User: How can a minibinder grip a surface where hydrophobic side chains lie among charged groups and exposed backbone? That is the problem at this site on an ApaG domain-containing protein.

Target: MVSVADSFTLIIDTEYVEEVSVPAQHRYFFTYTITLTNPLSQSVNLSSIQLLLTDSDGTVSELNNPFQDNDYLISSQQDFCYSNDIITHSPLSIVQGKIELQLNASELVVITVEPFRLVTPNLLH

Starting binder: RRSRREQMELLLELLKYLTAKEIRIFIPRLFANGFARAFGGDSEDDRAEFRRRAEALIREKEREEQ

The predicted pose of the binder on its target:
């Protein structure tokens, strides 16, 4: 049995951006890209992306929700692609969260964002 | 509001998404800079328990990576 939430495909890609990072000042720049595919025969409204950053320096931060004022309509069988920057204090952090979709006035679907890491390439050398 | 113990459990679950090498980097940074910040308080007993469990997780992952 597959729940409605499980039928959505979620792909996370991350990249460390060395040229704008300043490790000597504890500033590490990453980009992430979320690709969400609507498998349903109906459109859905993407109402929130809620991400929590756990930095290895012990800070925990909520990332900005890009949809706090507006929803985004994802048509049947279409992809939604969202990218943004994260600046971390350390070369190793973890991001987790959830995506909320509104199918109709009364039906909310929550997609879990499985934890993904933000790691500089140099950390592992 | 979560207890410190619950917050430790949540972080330990989160560390399962890292490699053993990454955990070996994460834990010293957390202890040097942010244990109290991460868990809303600090005690030698909690640090010792967290370290023990993180080290156990590292060993488990190293076995799986072989």
């Amino acid at each position: 049995m597959v729940s409605v939430a499980d039928s959505f495909t979620l792909i996370i890609d991350t990249e460390y951006v060395e040229e704008v990072s300043v490790p000597a000042q504890h500033r590490y720049f990453f980009t992430y890209t979320i690709t969400l595919t609507n498998p349903l025969s109906q459109s859905v409204n993407l109402s929130s992306i809620q991400l929590l950053l756990t930095d290895s320096d012990g800070t925990v931060s909520e990332l900005n929700n890009p949809f706090q004022d507006n929803d985004y309509l994802i048509s049947s069988q279409q992809d939604f692609c969202y990218s943004n920057d994260i600046i971390t204090h350390s070369p190793l952090s973890i991001v987790q969260g959830k995506i909320e979709l509104q199918l109709n006035a009364s039906e909310l679907v929550v997609i879990t964002v499985e934890p993904f890491r933000l790691v500089t390439p140099n950390l592992l050398h | 509001r979560r207890s410190r113990r619950e917050q430790m459990e949540l972080l330990l679950e989160l560390l399962k998404y890292l490699t053993a090498k990454e955990i070996r980097i994460f834990i010293p940074r957390l202890f040097a800079n942010g244990f109290a910040r991460a868990f809303g308080g600090d005690s030698e007993d909690d640090r010792a328990e967290f370290r023990r469990r993180a080290e156990a997780l590292i060993r488990e992952k190293e076995r799986e990576e072989q």

Advisor: It must cover the nonpolar patches while leaving polar groups with partners or water. Here two binder helices lie across the target's strands and loops. Every structure and binding effect described is computed, not measured.

User: What happens with Tyr17→Gly, Leu18→Ala and Glu22→Pro in the binder?

Advisor: Tyr17 rests against the target's Glu114 and Pro115, Leu18 against its Leu92, Ile94 and Arg117, and Glu22 touches Leu92 and forms a salt bridge with Arg117. Predicted binding is far weaker, with no reliable pose. Lost packing and helix disruption by glycine and proline could all contribute.

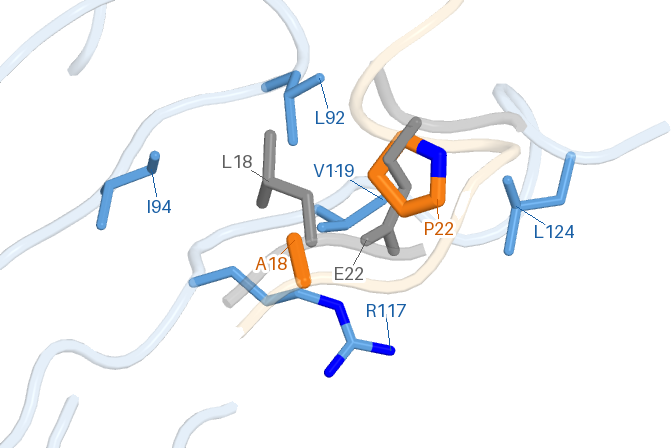
Glu22→Pro and Leu18→Ala overlaid on the earlier pose, with old side chains gray, new ones orange and target residues, including Leu92, Ile94 and Arg117, blue. Here and below, any dashes link polar atoms that lie close in one sampled model; some don't hold up in repeat predictions, and the text doesn't count them.

User: And Leu11→Arg, Tyr17→Ile and Leu30→Gln?

Advisor: Leu11 grazes target Thr54, Tyr17 covers Glu114 and Pro115, and Leu30 shares a backbone-to-backbone hydrogen bond with target Ser56. This candidate greatly underperforms in silico and cannot be placed confidently. No single substitution can be blamed.

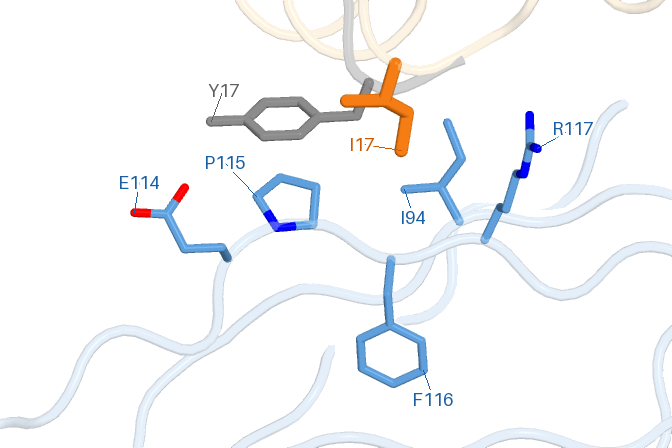
Tyr17→Ile beside target Glu114, Pro115 and Arg117.

User: What about Phe26→Ser alone?

Advisor: Phe26, in the second helix, lies against target Asp55, Ser56 and Leu92. Predicted affinity is much lower, and no dependable pose emerges. Serine is probably too small and polar to replace the ring's packing.

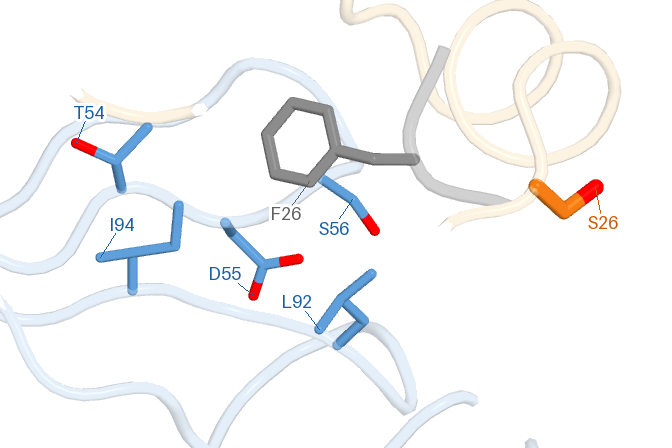
Phe26→Ser overlaid on the earlier pose, near target Asp55, Ser56 and Leu92.

User: And Glu22→Ile?

Advisor: Glu22, also in the second helix, meets target Leu92 and pairs with Arg117. The predicted effect is strongly negative, leaving the pose uncertain. Isoleucine offers the arginine no opposite charge, a likely cause.

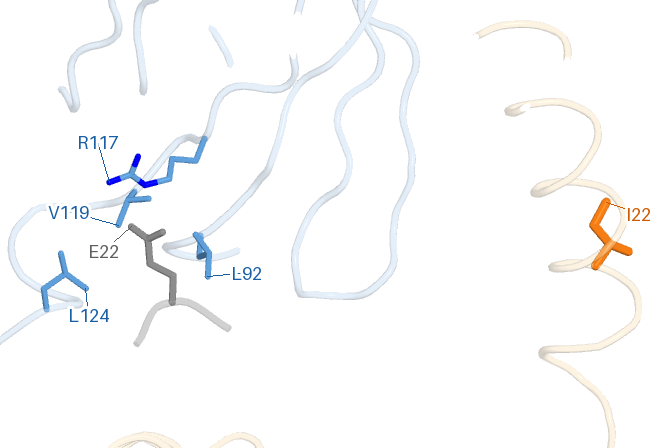
Glu22→Ile overlaid on the earlier pose, near target Leu92 and Arg117.

User: How does Arg29→Ile fare?

Advisor: Arg29 reaches from the second helix to target loop residues Ser56 and Pro91. Predicted binding is stronger. Isoleucine keeps those neighbors and adds Asp57 and Ser90. Binder Lys21 gains a hydrogen bond to the backbone of target His125, while binder Phe26 leaves Asp55. A compact nonpolar side chain may fit better against the proline ring. This candidate replaces the start as the working design.

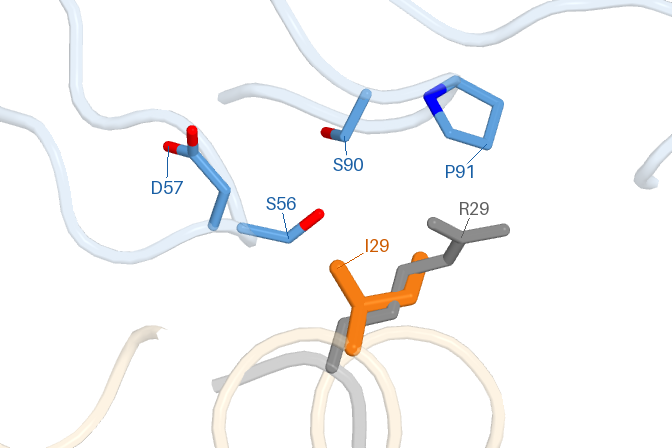
Arg29→Ile among target Ser56, Asp57, Ser90 and Pro91.

User: What about adding Leu10→Gln, Phe31→Met and Asn33→Glu?

Advisor: None of these helical residues touches the target consistently. The candidate outperforms the working design in silico, and all three carry forward. Only Glu33 reaches the target, brushing Asp57. Elsewhere, the backbone of binder Tyr17 hydrogen-bonds to target Arg117, and binder Phe26 gains Asp55 and Ile94, while the binder's Leu18 loses Arg117 and its Lys21 loses the His125 bond. The benefit may be indirect, and its source is unresolved.

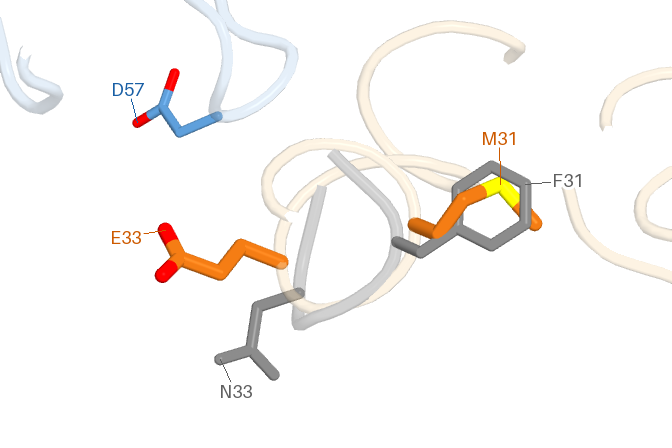
Asn33→Glu and Phe31→Met with target Asp57.

User: And Ile23→Val?

Advisor: Ile23, in the second helix, has no lasting target contact. Predicted binding is about the same. Valine makes none either, and isoleucine stays.

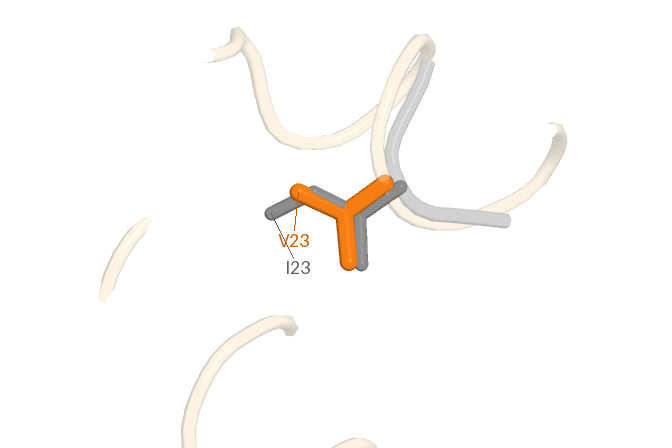
Ile23→Val, with no target residue close enough to draw.

User: What does Glu22→Tyr do?

Advisor: Glu22 holds the salt bridge to target Arg117. Predicted affinity is far lower, without a trustworthy pose. Losing the charge probably matters, and the bulky ring may also fit poorly.

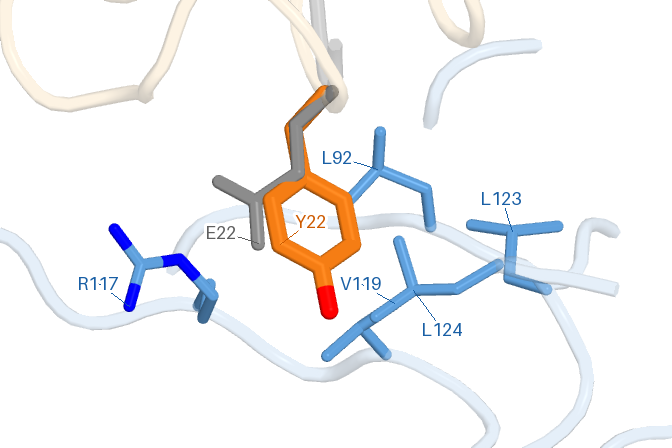
Glu22→Tyr overlaid on the earlier pose, near target Arg117 and Leu124.

User: And Lys21→Ser, Ile29→Arg and Arg37→His together?

Advisor: Lys21 touches target Leu124 and hydrogen-bonds to its backbone. Ile29 meets target Ser56 and Pro91, and Arg37 bonds to the backbone of target Asp57 while lying along Gly58 and Thr59. Predicted binding is much weaker. Ser21 still touches Leu124 and His37 keeps only Thr59, both without their hydrogen bonds, while Arg29 adds Ser90. The shorter side chains at 21 and 37 probably cannot reach the target backbone, and undoing Arg29→Ile may add to the cost.

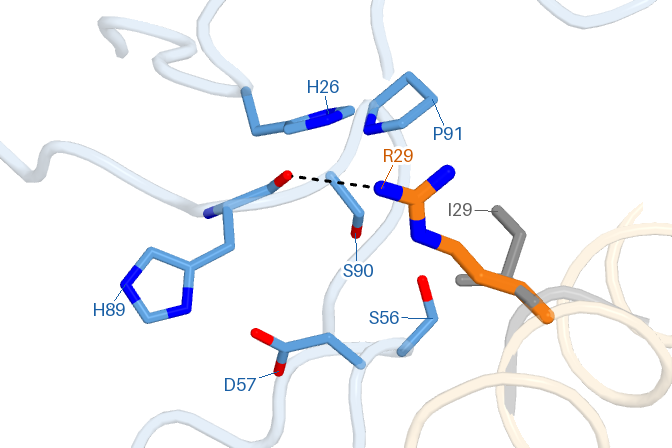
Ile29→Arg near target Ser56, Ser90 and Pro91.

User: What about Leu15→Phe?

Advisor: Leu15, in the first helix, just reaches target Ile94. The predicted effect is negative. Phenylalanine finds no steady contact, and although binder Leu14 gains target Gln96, binder Tyr17 loses its bond to Arg117. The larger ring may shift how the helix sits.

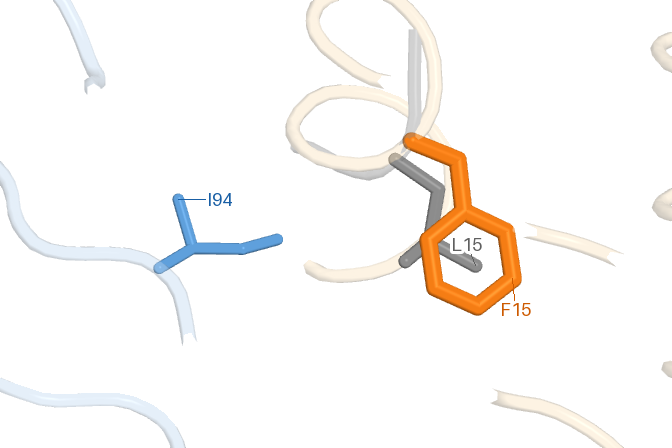
Leu15→Phe beside target Ile94.

User: And Glu22→Gln?

Advisor: Glu22 lies against target Arg117 and pairs with its charge. This candidate underperforms by a wide margin in silico. Glutamine hydrogen-bonds to Arg117 and the backbone of target Leu123, but the salt bridge is gone, and binder Lys21 trades target Leu124 for Asn122 and His125. Since glutamine nearly matches glutamate in shape, charge is the likeliest requirement, consistent with the isoleucine and tyrosine results.

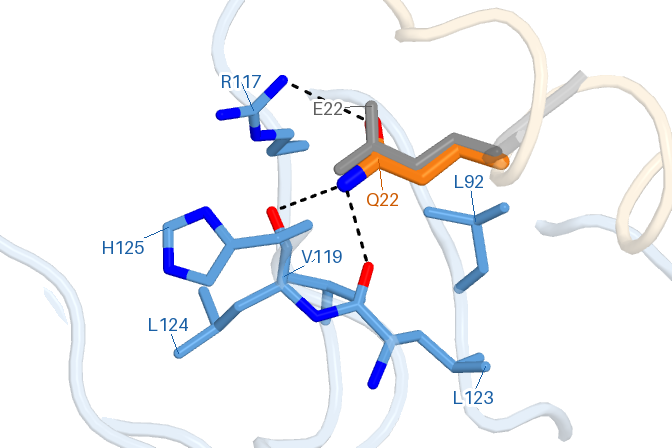
Glu22→Gln with target Arg117, Leu123 and Leu124.

User: How about Pro28→Glu?

Advisor: Pro28 sits in the second helix without steady target contact. Predicted affinity is higher, so Glu28 joins the working design. It makes no steady contact either, so the interface does not explain the gain. Proline lacks the backbone NH used in helical hydrogen bonding, and replacing it may stabilize the helix.

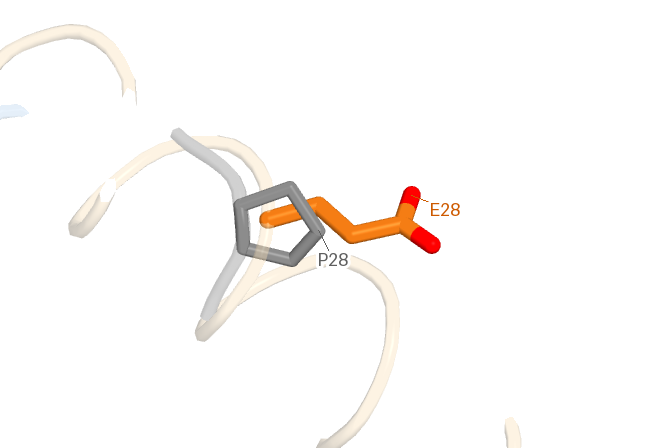
Pro28→Glu, with no target residue near enough to show.

User: And Arg4→Val?

Advisor: Arg4, early in the first helix, has no regular partner on the target. The predicted effect is roughly neutral. Valine finds none either, and arginine remains.

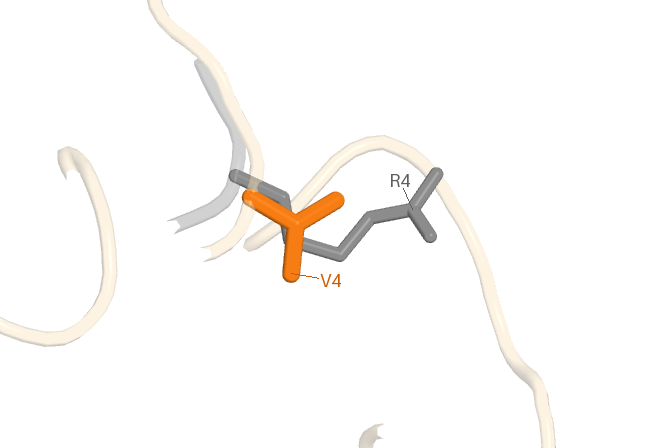
Arg4→Val, with no target residue within drawing range.

User: What about Leu14→Asn, Lys21→Phe and Leu30→Gln?

Advisor: Leu14 nestles against target Thr54, Ile94 and Pro115, while Lys21 and Leu30 hydrogen-bond to the target backbone at Leu124 and Ser56, respectively. Predicted binding is far weaker, with no convincing pose. Asparagine may suit the nonpolar patch poorly, and phenylalanine cannot supply lysine's bond, but the effects are not separable.

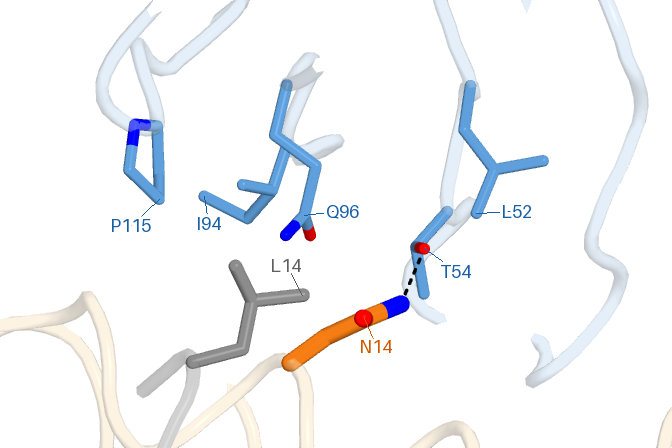
Leu14→Asn near target Thr54, Ile94 and Pro115.

User: What does Ile23→Val do with Glu28 present?

Advisor: Ile23 still has no consistent target contact. Predicted affinity is again essentially unchanged, probably because the similar valine also stays off the interface. The working design keeps isoleucine.

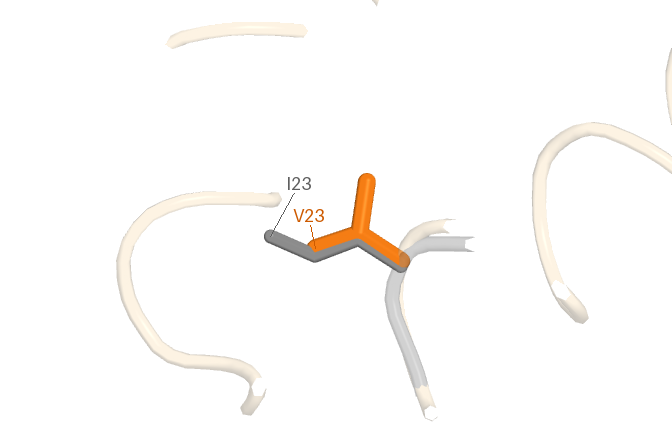
Ile23→Val, with no target residue near enough to appear.

User: And Ala38→Asn?

Advisor: Ala38, in the second helix, sits against target Gly58. Predicted binding is weaker. Asparagine keeps that contact and hydrogen-bonds to the Gly58 backbone, but binder Lys21 loses its hold on target Leu124. The extra bulk may shift the helix, gaining a local bond at the expense of a distant one.

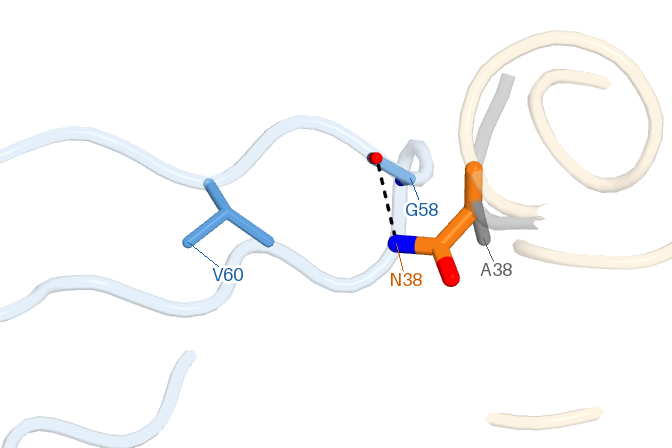
Ala38→Asn beside target Gly58 and Val60.

User: Which design is best overall?

Advisor: The working design carrying Leu10→Gln, Pro28→Glu, Arg29→Ile, Phe31→Met and Asn33→Glu. Its predicted binding is far stronger than the start's, and its interface is modelled confidently.

Final binder: RRSRREQMEQLLELLKYLTAKEIRIFIEILMAEGFARAFGGDSEDDRAEFRRRAEALIREKEREEQ

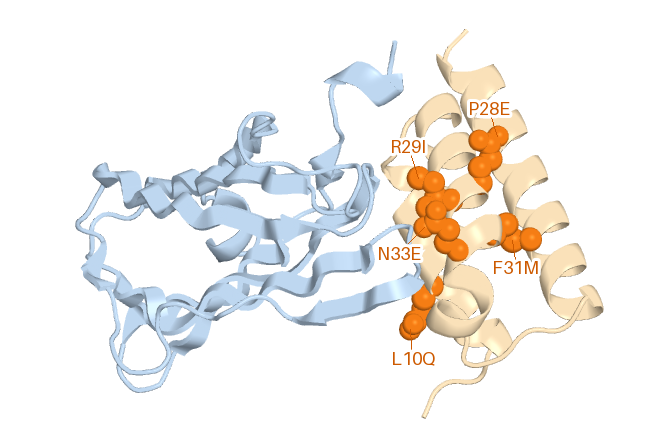
The final complex, with the target pale blue, the binder pale orange and side chains that differ from the start as orange spheres.

User: So what does this target want from a binder?

Advisor: The predictions favor a negative charge at binder position 22 facing target Arg117, a large hydrophobic side chain at 26 over target Leu92 and Ile94, isoleucine over arginine at 29 beside target Pro91, and a small residue at 38 against target Gly58.

The binder's Leu14, Tyr17 and Leu18 provide further packing, and its long Lys21 and Arg37 donate hydrogen bonds to the target backbone, though these are changed only in combination. Binder Ile25 covers target Leu92 and Leu123 but is never varied, and binder Leu30 bonds through its backbone.

Away from the interface, the predictions prefer glutamate to proline at 28 and tolerate valine at 4 or 23. They argue against neutralizing position 22, shrinking 26 to serine, or adding bulk at 15 or 38.